# Tuning a nanobody against a DUF3347 protein

The target is a DUF3347 domain-containing protein from a Bdellovibrionales bacterium.

Target sequence: MNFAALIFLPFIFIFSQPIEARISSKRIELTPAIRNELNLILQNTNQLHSACINDDEGSIEKATEKVINSLKRATKNSSMAQVQATHLVKILSAALEKLEVSQNYSGQKRRDSLLEAFKDLVQIAQVYKLEKYNIFFCNKDKALWLQKSSMPKNPINPKKFGKCGRLVQ

Starting nanobody, numbered sequentially: QVQLVESGGGLVQPGGSLRLSCAASGFTISDRYMYWVRQAPGKGPEWLSHMGDGKPSMKYTDSVKGRFTISRDNAKNTLYLQMNSLKPDDTAVYYCVALPLGPPPGLYWGQGTQVTVSS

Computed backbone of the complex, before any changes:
Amino acid sequence: MNFAALIFLPFIFIFSQPIEARISSKRIELTPAIRNELNLILQNTNQLHSACINDDEGSIEKATEKVINSLKRATKNSSMAQVQATHLVKILSAALEKLEVSQNYSGQKRRDSLLEAFKDLVQIAQVYKLEKYNIFFCNKDKALWLQKSSMPKNPINPKKFGKCGRLVQ
Amino acid sequence: QVQLVESGGGLVQPGGSLRLSCAASGFTISDRYMYWVRQAPGKGPEWLSHMGDGKPSMKYTDSVKGRFTISRDNAKNTLYLQMNSLKPDDTAVYYCVALPLGPPPGLYWGQGTQVTVSS
Repeated sequence: MNFAALIFLPFIFIFSQPIEARISSKRIELTPAIRNELNLILQNTNQLHSACINDDEGSIEKATEKVINSLKRATKNSSMAQVQATHLVKILSAALEKLEVSQNYSGQKRRDSLLEAFKDLVQIAQVYKLEKYNIFFCNKDKALWLQKSSMPKNPINPKKFGKCGRLVQ
Repeated sequence: QVQLVESGGGLVQPGGSLRLSCAASGFTISDRYMYWVRQAPGKGPEWLSHMGDGKPSMKYTDSVKGRFTISRDNAKNTLYLQMNSLKPDDTAVYYCVALPLGPPPGLYWGQGTQVTVSS
């Protein structure tokens, strides 16, 4: 037996392991029907982001209701009974509950409540193969959100931390 | 650093059994939705079963129901797939996948372990 072959096996094993398991870029494909529902949710979430930046309570309320309605429609889709959709249904239901709670508040308390829903909605964009959005994190207020445009605009603290945001993949 | 390392794959005859393991580090598996996913040559991924963050959800795809059992050991931070009555159609790469349930965000895949069921 060649002594060199035994040495190479442990070395190859060490090199093959860590980076790809850490953060996967392999997003989950869904049926066109479910994918279309999720793309609408993200499009409405981007409109909610814009409303938060424009700082108009009426526009935030209306944009939030659009996201709520798209979440309700998606969770009623019969394809959501599939094994692969179990996680998706949990995330959509969590986001829906948090958005409904946010409508009981205004001002900063509404924005803090919206942040909890944005954390769920960002997970949808990270896990599933969908229309591309930029995901930003601000380490100063721990805000996490998605937006279509490439310049970060913090929707939670737009005056104090408006340009704070690091791109998250 | 998050890692998922699958093991326990190999060559097995039809009717045989294997137990797959997925050792997780860098997070607690009970904080995530943990899935077993397999991909056969030339086919799309098949999501076999999962364990959630609360009481275990033992939902299985029809092709493996009654033959495969998902379980976890929280003390070892390890997910398992017991595979019984193996068939040639079970030949695939088997992946452990961690889906987010909150912070930190992220989708994590293991490297996969090959299972080959052949005479």

Every structure and binding outcome here is a computational prediction, and none comes from an assay.

## The CDR loops and the target's helices

Imagine the nanobody with Asp53Gly and Leu99Ile: how would its affinity compare? In CDR2, Asp53 forms a salt bridge with target Lys90, while Leu99 in CDR3 rests against the target's Ile28, His87 and Val127.

Predicted affinity is lower, so the starting design remains the parent, the best so far. The variant has no reliable pose, and either the lost charge or the reshaped side chain could be responsible.

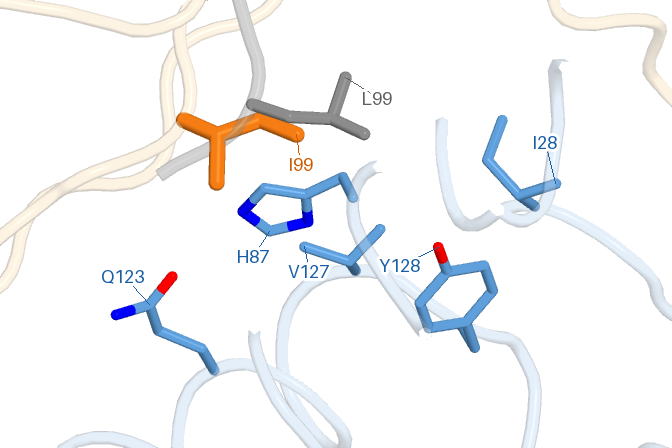
Leu99Ile near target Ile28, His87 and Val127, with the old side chain gray, the new one orange and target residues blue. These views use one predicted model apiece and draw its polar contacts as dashes; the text counts only contacts that most of the models share.

What verdict would you give Pro105Val with Tyr108Val? These CDR3 residues lie against target Gln126 and Ile23, respectively.

Predicted binding is flat, and the parent stays. Val105 only grazes Gln126 and Val108 has no lasting contact, while the binder's Pro103 picks up target Leu144. The original contacts may be dispensable, or the new one may compensate.

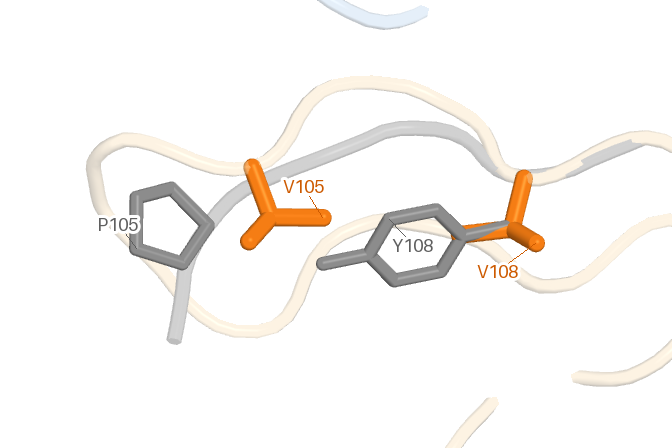
Pro105Val and Tyr108Val, with the old binder laid onto the new pose and no target residue close enough to draw.

Does Tyr33Phe with Asp53Gly make a stronger binder? Tyr33 in CDR1 sits against the target's helical Thr86, His87 and Lys90, and Asp53 pairs with that lysine.

Yes, it is predicted to be stronger and becomes the parent. Phe33 keeps all three contacts, Gly53 gives up the salt bridge, and the binder's Tyr35 gains a hydrogen bond to the backbone of target Gln84. The ring seems sufficient without its hydroxyl, and the salt bridge appears expendable here.

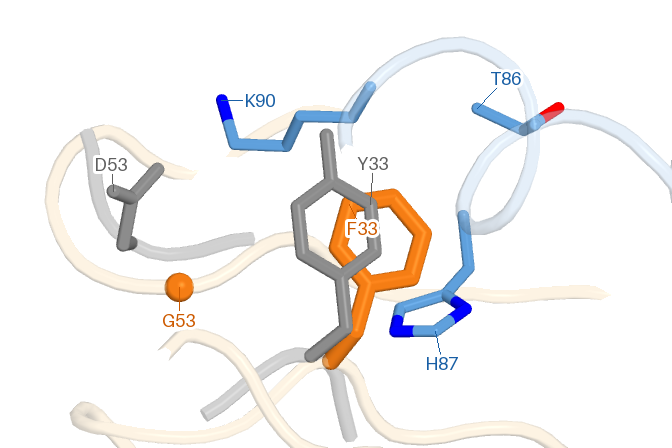
Tyr33Phe and Asp53Gly beside target Thr86, His87 and Lys90.

## CDR3 around target Gln123 and Gln126

Is Pro105Leu with Tyr108Thr worth making? In this parent, Pro105 only brushes target Gln126, and Tyr108 brushes target Ser24.

Probably not: binding is predicted to fall, and both are dropped. No dependable pose emerges, and such light contacts do not explain the loss.

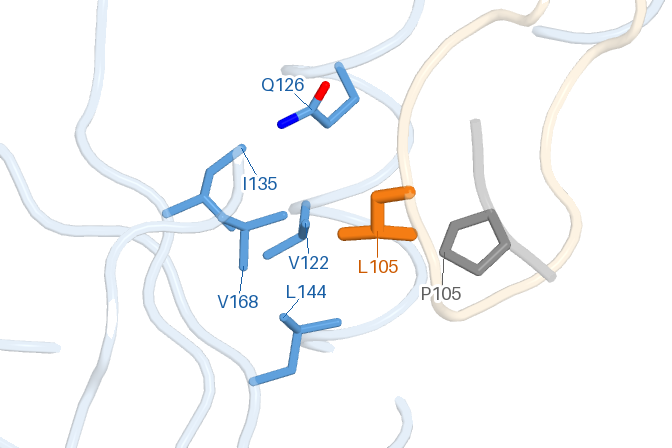
Pro105Leu with target Val122, Gln126 and Leu144.

How would Leu99Ile, Pro103Asp and Pro105Ala change the interaction? Leu99 meets the target's Ile28, His87 and Val127, Pro103 has no stable partner, and Pro105 skims target Gln126.

They are predicted to strengthen it, and all three carry forward. Ile99 keeps His87 and Val127, and Ala105 still skims Gln126. The backbones of binder Asp103 and Pro104 now hydrogen-bond to target Gln123 and Gln126, respectively.

Elsewhere, binder Tyr35 trades its bonds to the target's Val83 and Gln84 backbone for one to Thr86, and framework Trp47 gains target Val83. Removing two prolines may let CDR3 settle against the helix. Both mutations from the first trial are now in the parent, so their effects seem to depend on context.

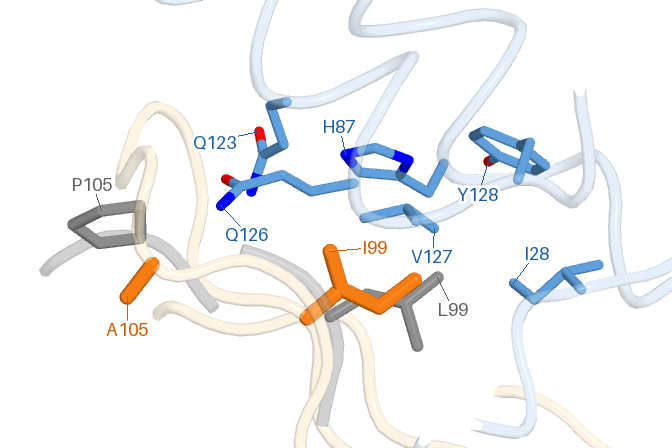
Leu99Ile and Pro105Ala with target His87, Gln123, Gln126 and Val127.

## The hydrophobic contacts at target Ile28, Val83 and Val127

Are Tyr35Asp and Gly106Leu likely to reinforce the interaction? Tyr35 lies on target Val83 and hydrogen-bonds to Thr86 and the His87 backbone. Gly106 lightly touches target Gln123 and Val127.

No, the prediction is that they badly undermine it, and the parent stands. There is no trustworthy pose. Aspartate probably cannot match tyrosine's reach or its cover of Val83, and leucine may crowd the loop.

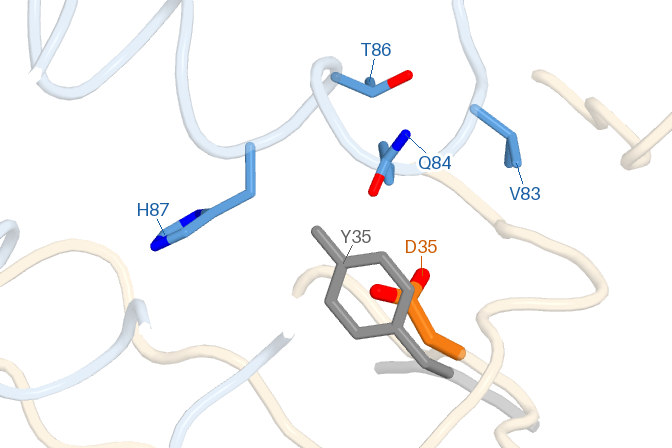
Tyr35Asp beside target Val83, Gln84, Thr86 and His87.

Suppose the parent carries Gly53Tyr and Leu107Asp: where would affinity land? Gly53 grazes target Lys90, and Leu107 in CDR3 leans on target Ile28.

Computed affinity is far lower, with no clear pose, and neither is kept. Placing a charge against hydrophobic Ile28 is a plausible cost, though the added bulk at 53 could also matter.

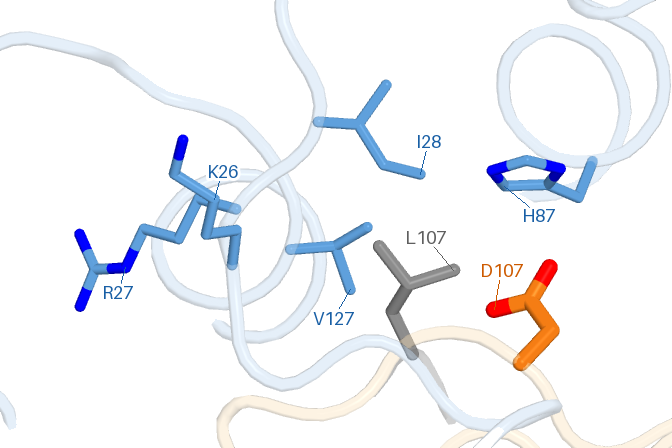
Leu107Asp near target Arg27, Ile28 and Val127.

How would you judge Ile99Thr with Gly106Asn? Ile99 nestles against target His87 and Val127, while Gly106 skims target Gln123 and Val127.

The pair is very unfavourable for predicted binding and is discarded without a settled pose. Threonine keeps isoleucine's branching but is smaller and more polar, which may suit Val127 poorly. Asparagine may also need room that glycine does not.

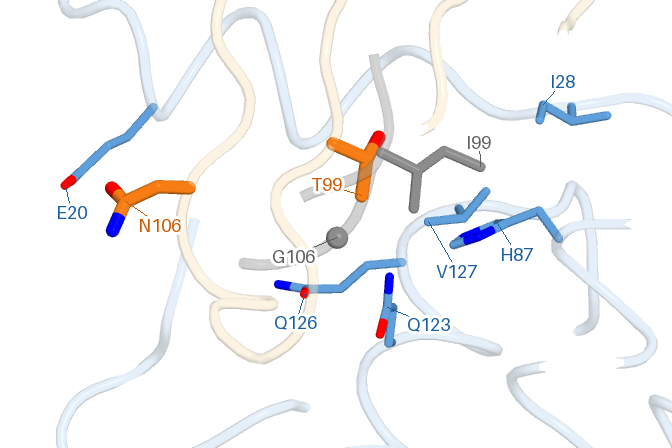
Ile99Thr and Gly106Asn with target His87, Gln123 and Val127.

## CDR1 and CDR2 along target Val83 to Lys90

Is a variant with Tyr35Asp, Gly53Leu and Asp103Gln a stronger binder? Tyr35 engages the target's Val83, Thr86 and His87, Gly53 just reaches target Lys90, and Asp103 bonds through its backbone to target Gln123.

No, it is predicted to be much weaker, and the parent holds. The pose is unresolved. Tyr35Asp has now appeared in two steep losses, which casts suspicion on it without isolating it.

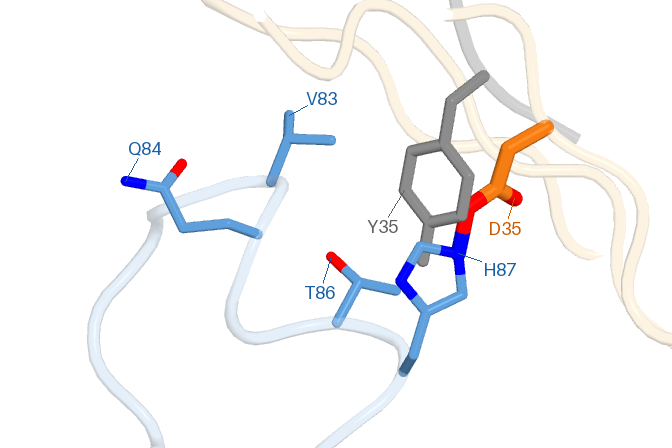
Tyr35Asp against the target stretch of Val83, Gln84, Thr86 and His87.

Would Phe33Val with Gly53Ala be worthwhile? Phe33 spans target Thr86, His87 and Lys90, with Gly53 at the edge of that lysine.

Probably not: predicted binding drops sharply, no reliable pose remains, and both are set aside. Valine is hydrophobic but likely too short to replace the ring, although alanine's contribution cannot be separated.

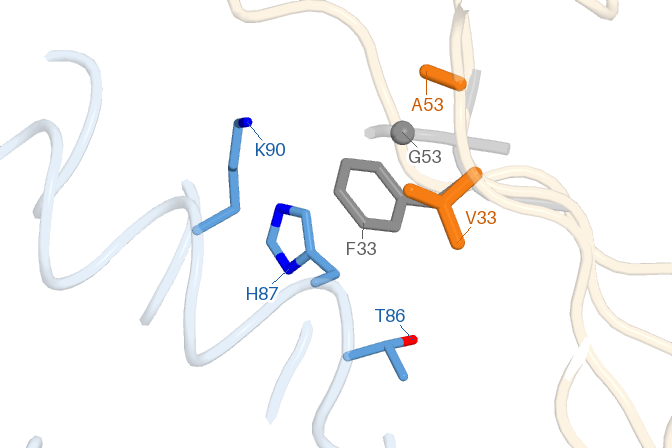
Phe33Val and Gly53Ala, laid onto the earlier design's pose, beside target Thr86, His87 and Lys90.

What would Phe33Tyr and Lys59Ser do to the interaction? Phe33 covers the same three target residues. Lys59 in CDR2 hydrogen-bonds to the target's Ala81 backbone and lies along Val83 and Thr86.

They would weaken it greatly, according to the prediction, and are not kept. No convincing pose forms. Tyr33 fitted the starting design, so serine's inability to match lysine's reach is the likelier cause, though that is an inference.

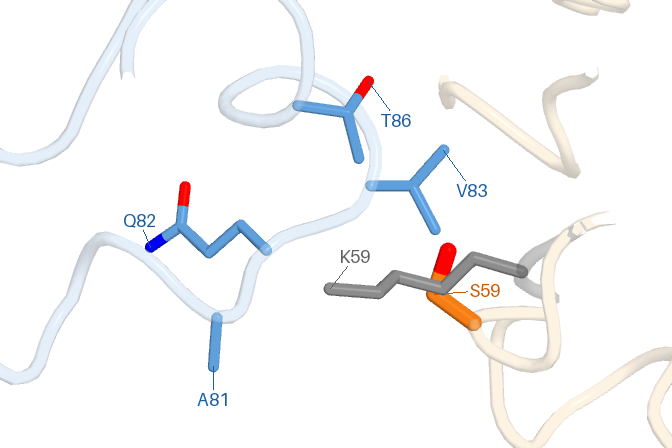
Lys59Ser, laid onto the earlier design's pose, near target Ala81, Val83 and Thr86.

## The edges of CDR1 and CDR3

Should Thr28Ser and Ala105Ser reinforce the interaction? The binder's Thr28 in CDR1 has no consistent contact, and Ala105 just brushes target Gln126.

Yes, a gain is predicted, and this becomes the parent. The pose shifts, yet Ser28 still has no regular partner and Ser105 still only brushes Gln126. The contacts leave the improvement unexplained.

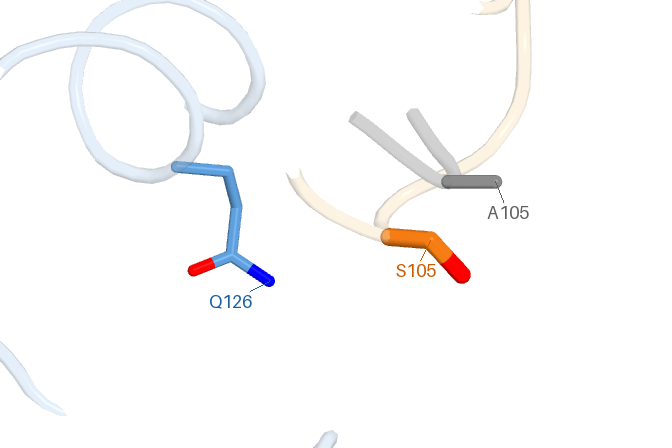
Ala105Ser beside target Gln126.

Picture a version with Phe33Asn, Ser105Leu and Gly106Tyr: how would it compare? Phe33 lies across target Thr86, His87 and Lys90, while Ser105 and Gly106 both graze target Gln126.

Its predicted affinity is far below the parent's, and it is dropped with no credible pose. Losing the ring at 33 and crowding two small CDR3 positions are both plausible causes.

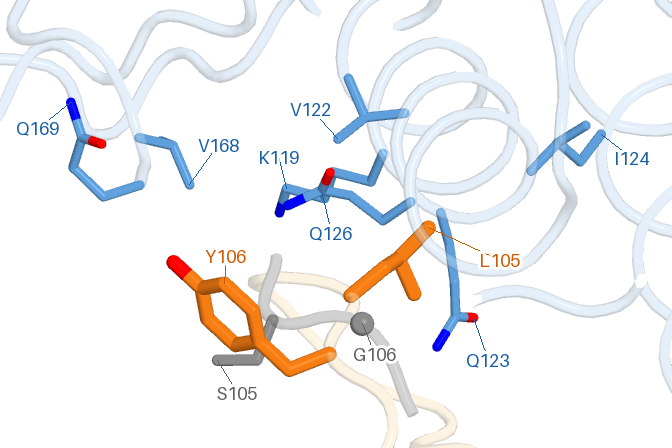
Gly106Tyr and Ser105Leu, laid onto the earlier design's pose, near target Val122, Gln123 and Gln126.

What is your verdict on Arg32Asp, Ile99Leu and Ser105Pro? Arg32 in CDR1 has no steady partner, Ile99 contacts target His87 and Val127, and Ser105 skims target Gln126.

Predicted binding falls steeply, so the parent stays. Asp32 remains unengaged, Leu99 keeps both contacts, and Pro105 grazes target Gln126 and Leu144. However, the pose shifts, with binder Tyr35 losing target Val83 and binder Pro104 losing Leu144. Restoring proline may constrain CDR3 unhelpfully in this parent, but no mutation is isolated.

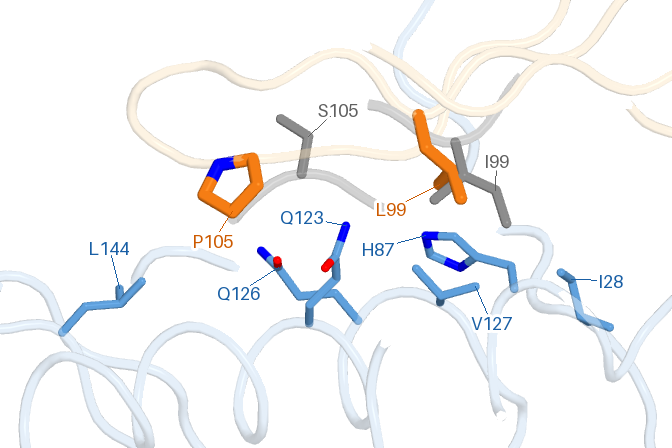
Ile99Leu and Ser105Pro with target His87, Gln126, Val127 and Leu144.

Do Arg32Glu and Pro100Val give a stronger binder? Arg32 makes no lasting contact, and the backbone of Pro100 in CDR3 hydrogen-bonds to target Gln123.

Yes, the variant is predicted to be much stronger, and both are kept. Glu32 has no stable partner and Val100 retains the backbone bond, so contacts do not explain the gain. A freer loop or the charge reversal might help, although an acidic residue at 32 also featured in the preceding loss.

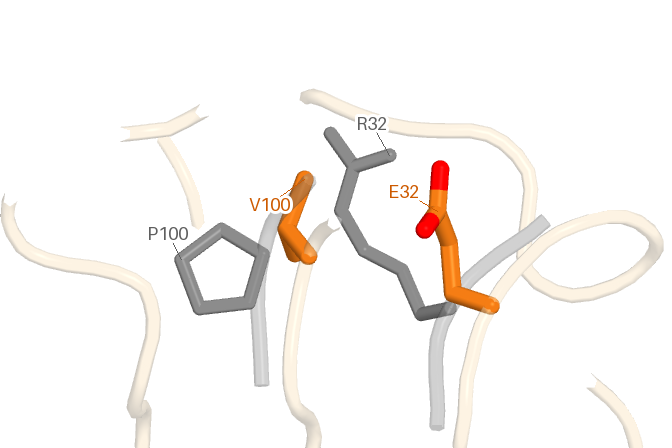
Pro100Val and Arg32Glu, with no target residue close enough to draw.

## What the target asks of a binder

That last variant is the best overall, with a confidently modelled interface and far better predicted binding than the start. It carries Thr28Ser, Arg32Glu, Tyr33Phe, Asp53Gly, Leu99Ile, Pro100Val, Pro103Asp and Pro105Ser.

Final sequence: QVQLVESGGGLVQPGGSLRLSCAASGFSISDEFMYWVRQAPGKGPEWLSHMGGGKPSMKYTDSVKGRFTISRDNAKNTLYLQMNSLKPDDTAVYYCVAIVLGDPSGLYWGQGTQVTVSS

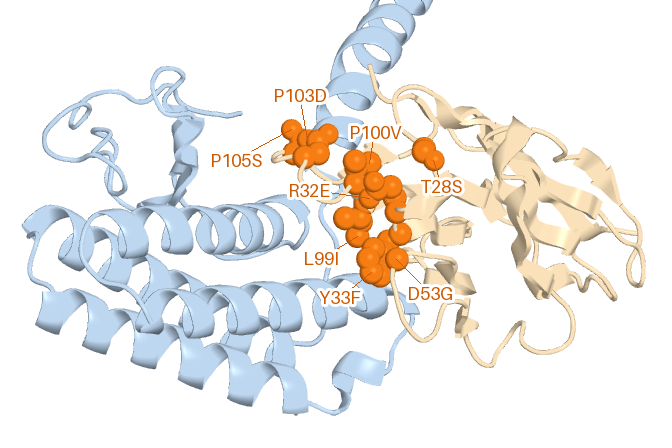
The final complex, with the target pale blue, the binder pale orange and side chains that differ from the start as orange spheres.

The predictions favor aromatic rings at binder positions 33 and 35 against the target's Val83 to Lys90 stretch, with Tyr35 also supplying hydrogen bonds and the long Lys59 reaching target Ala81. Hydrophobic Ile99 and Leu107 together cover the target's Ile28, His87 and Val127. Binder Trp47, His50 and Trp109 add contacts but were never varied.

In CDR3, the favored design offers backbone hydrogen bonds from positions 100 and 103 to target Gln123 and keeps Pro104 against target Leu144. It has no proline at 100, 103 or 105, a small side chain at 105, and glycine at 106 and at 53 in CDR2.

Because mutations always came in groups, the warnings are inferences. The predictions argue against losing either ring, shortening Lys59, making 99 or 107 polar, and adding bulk at 53, 105 or 106.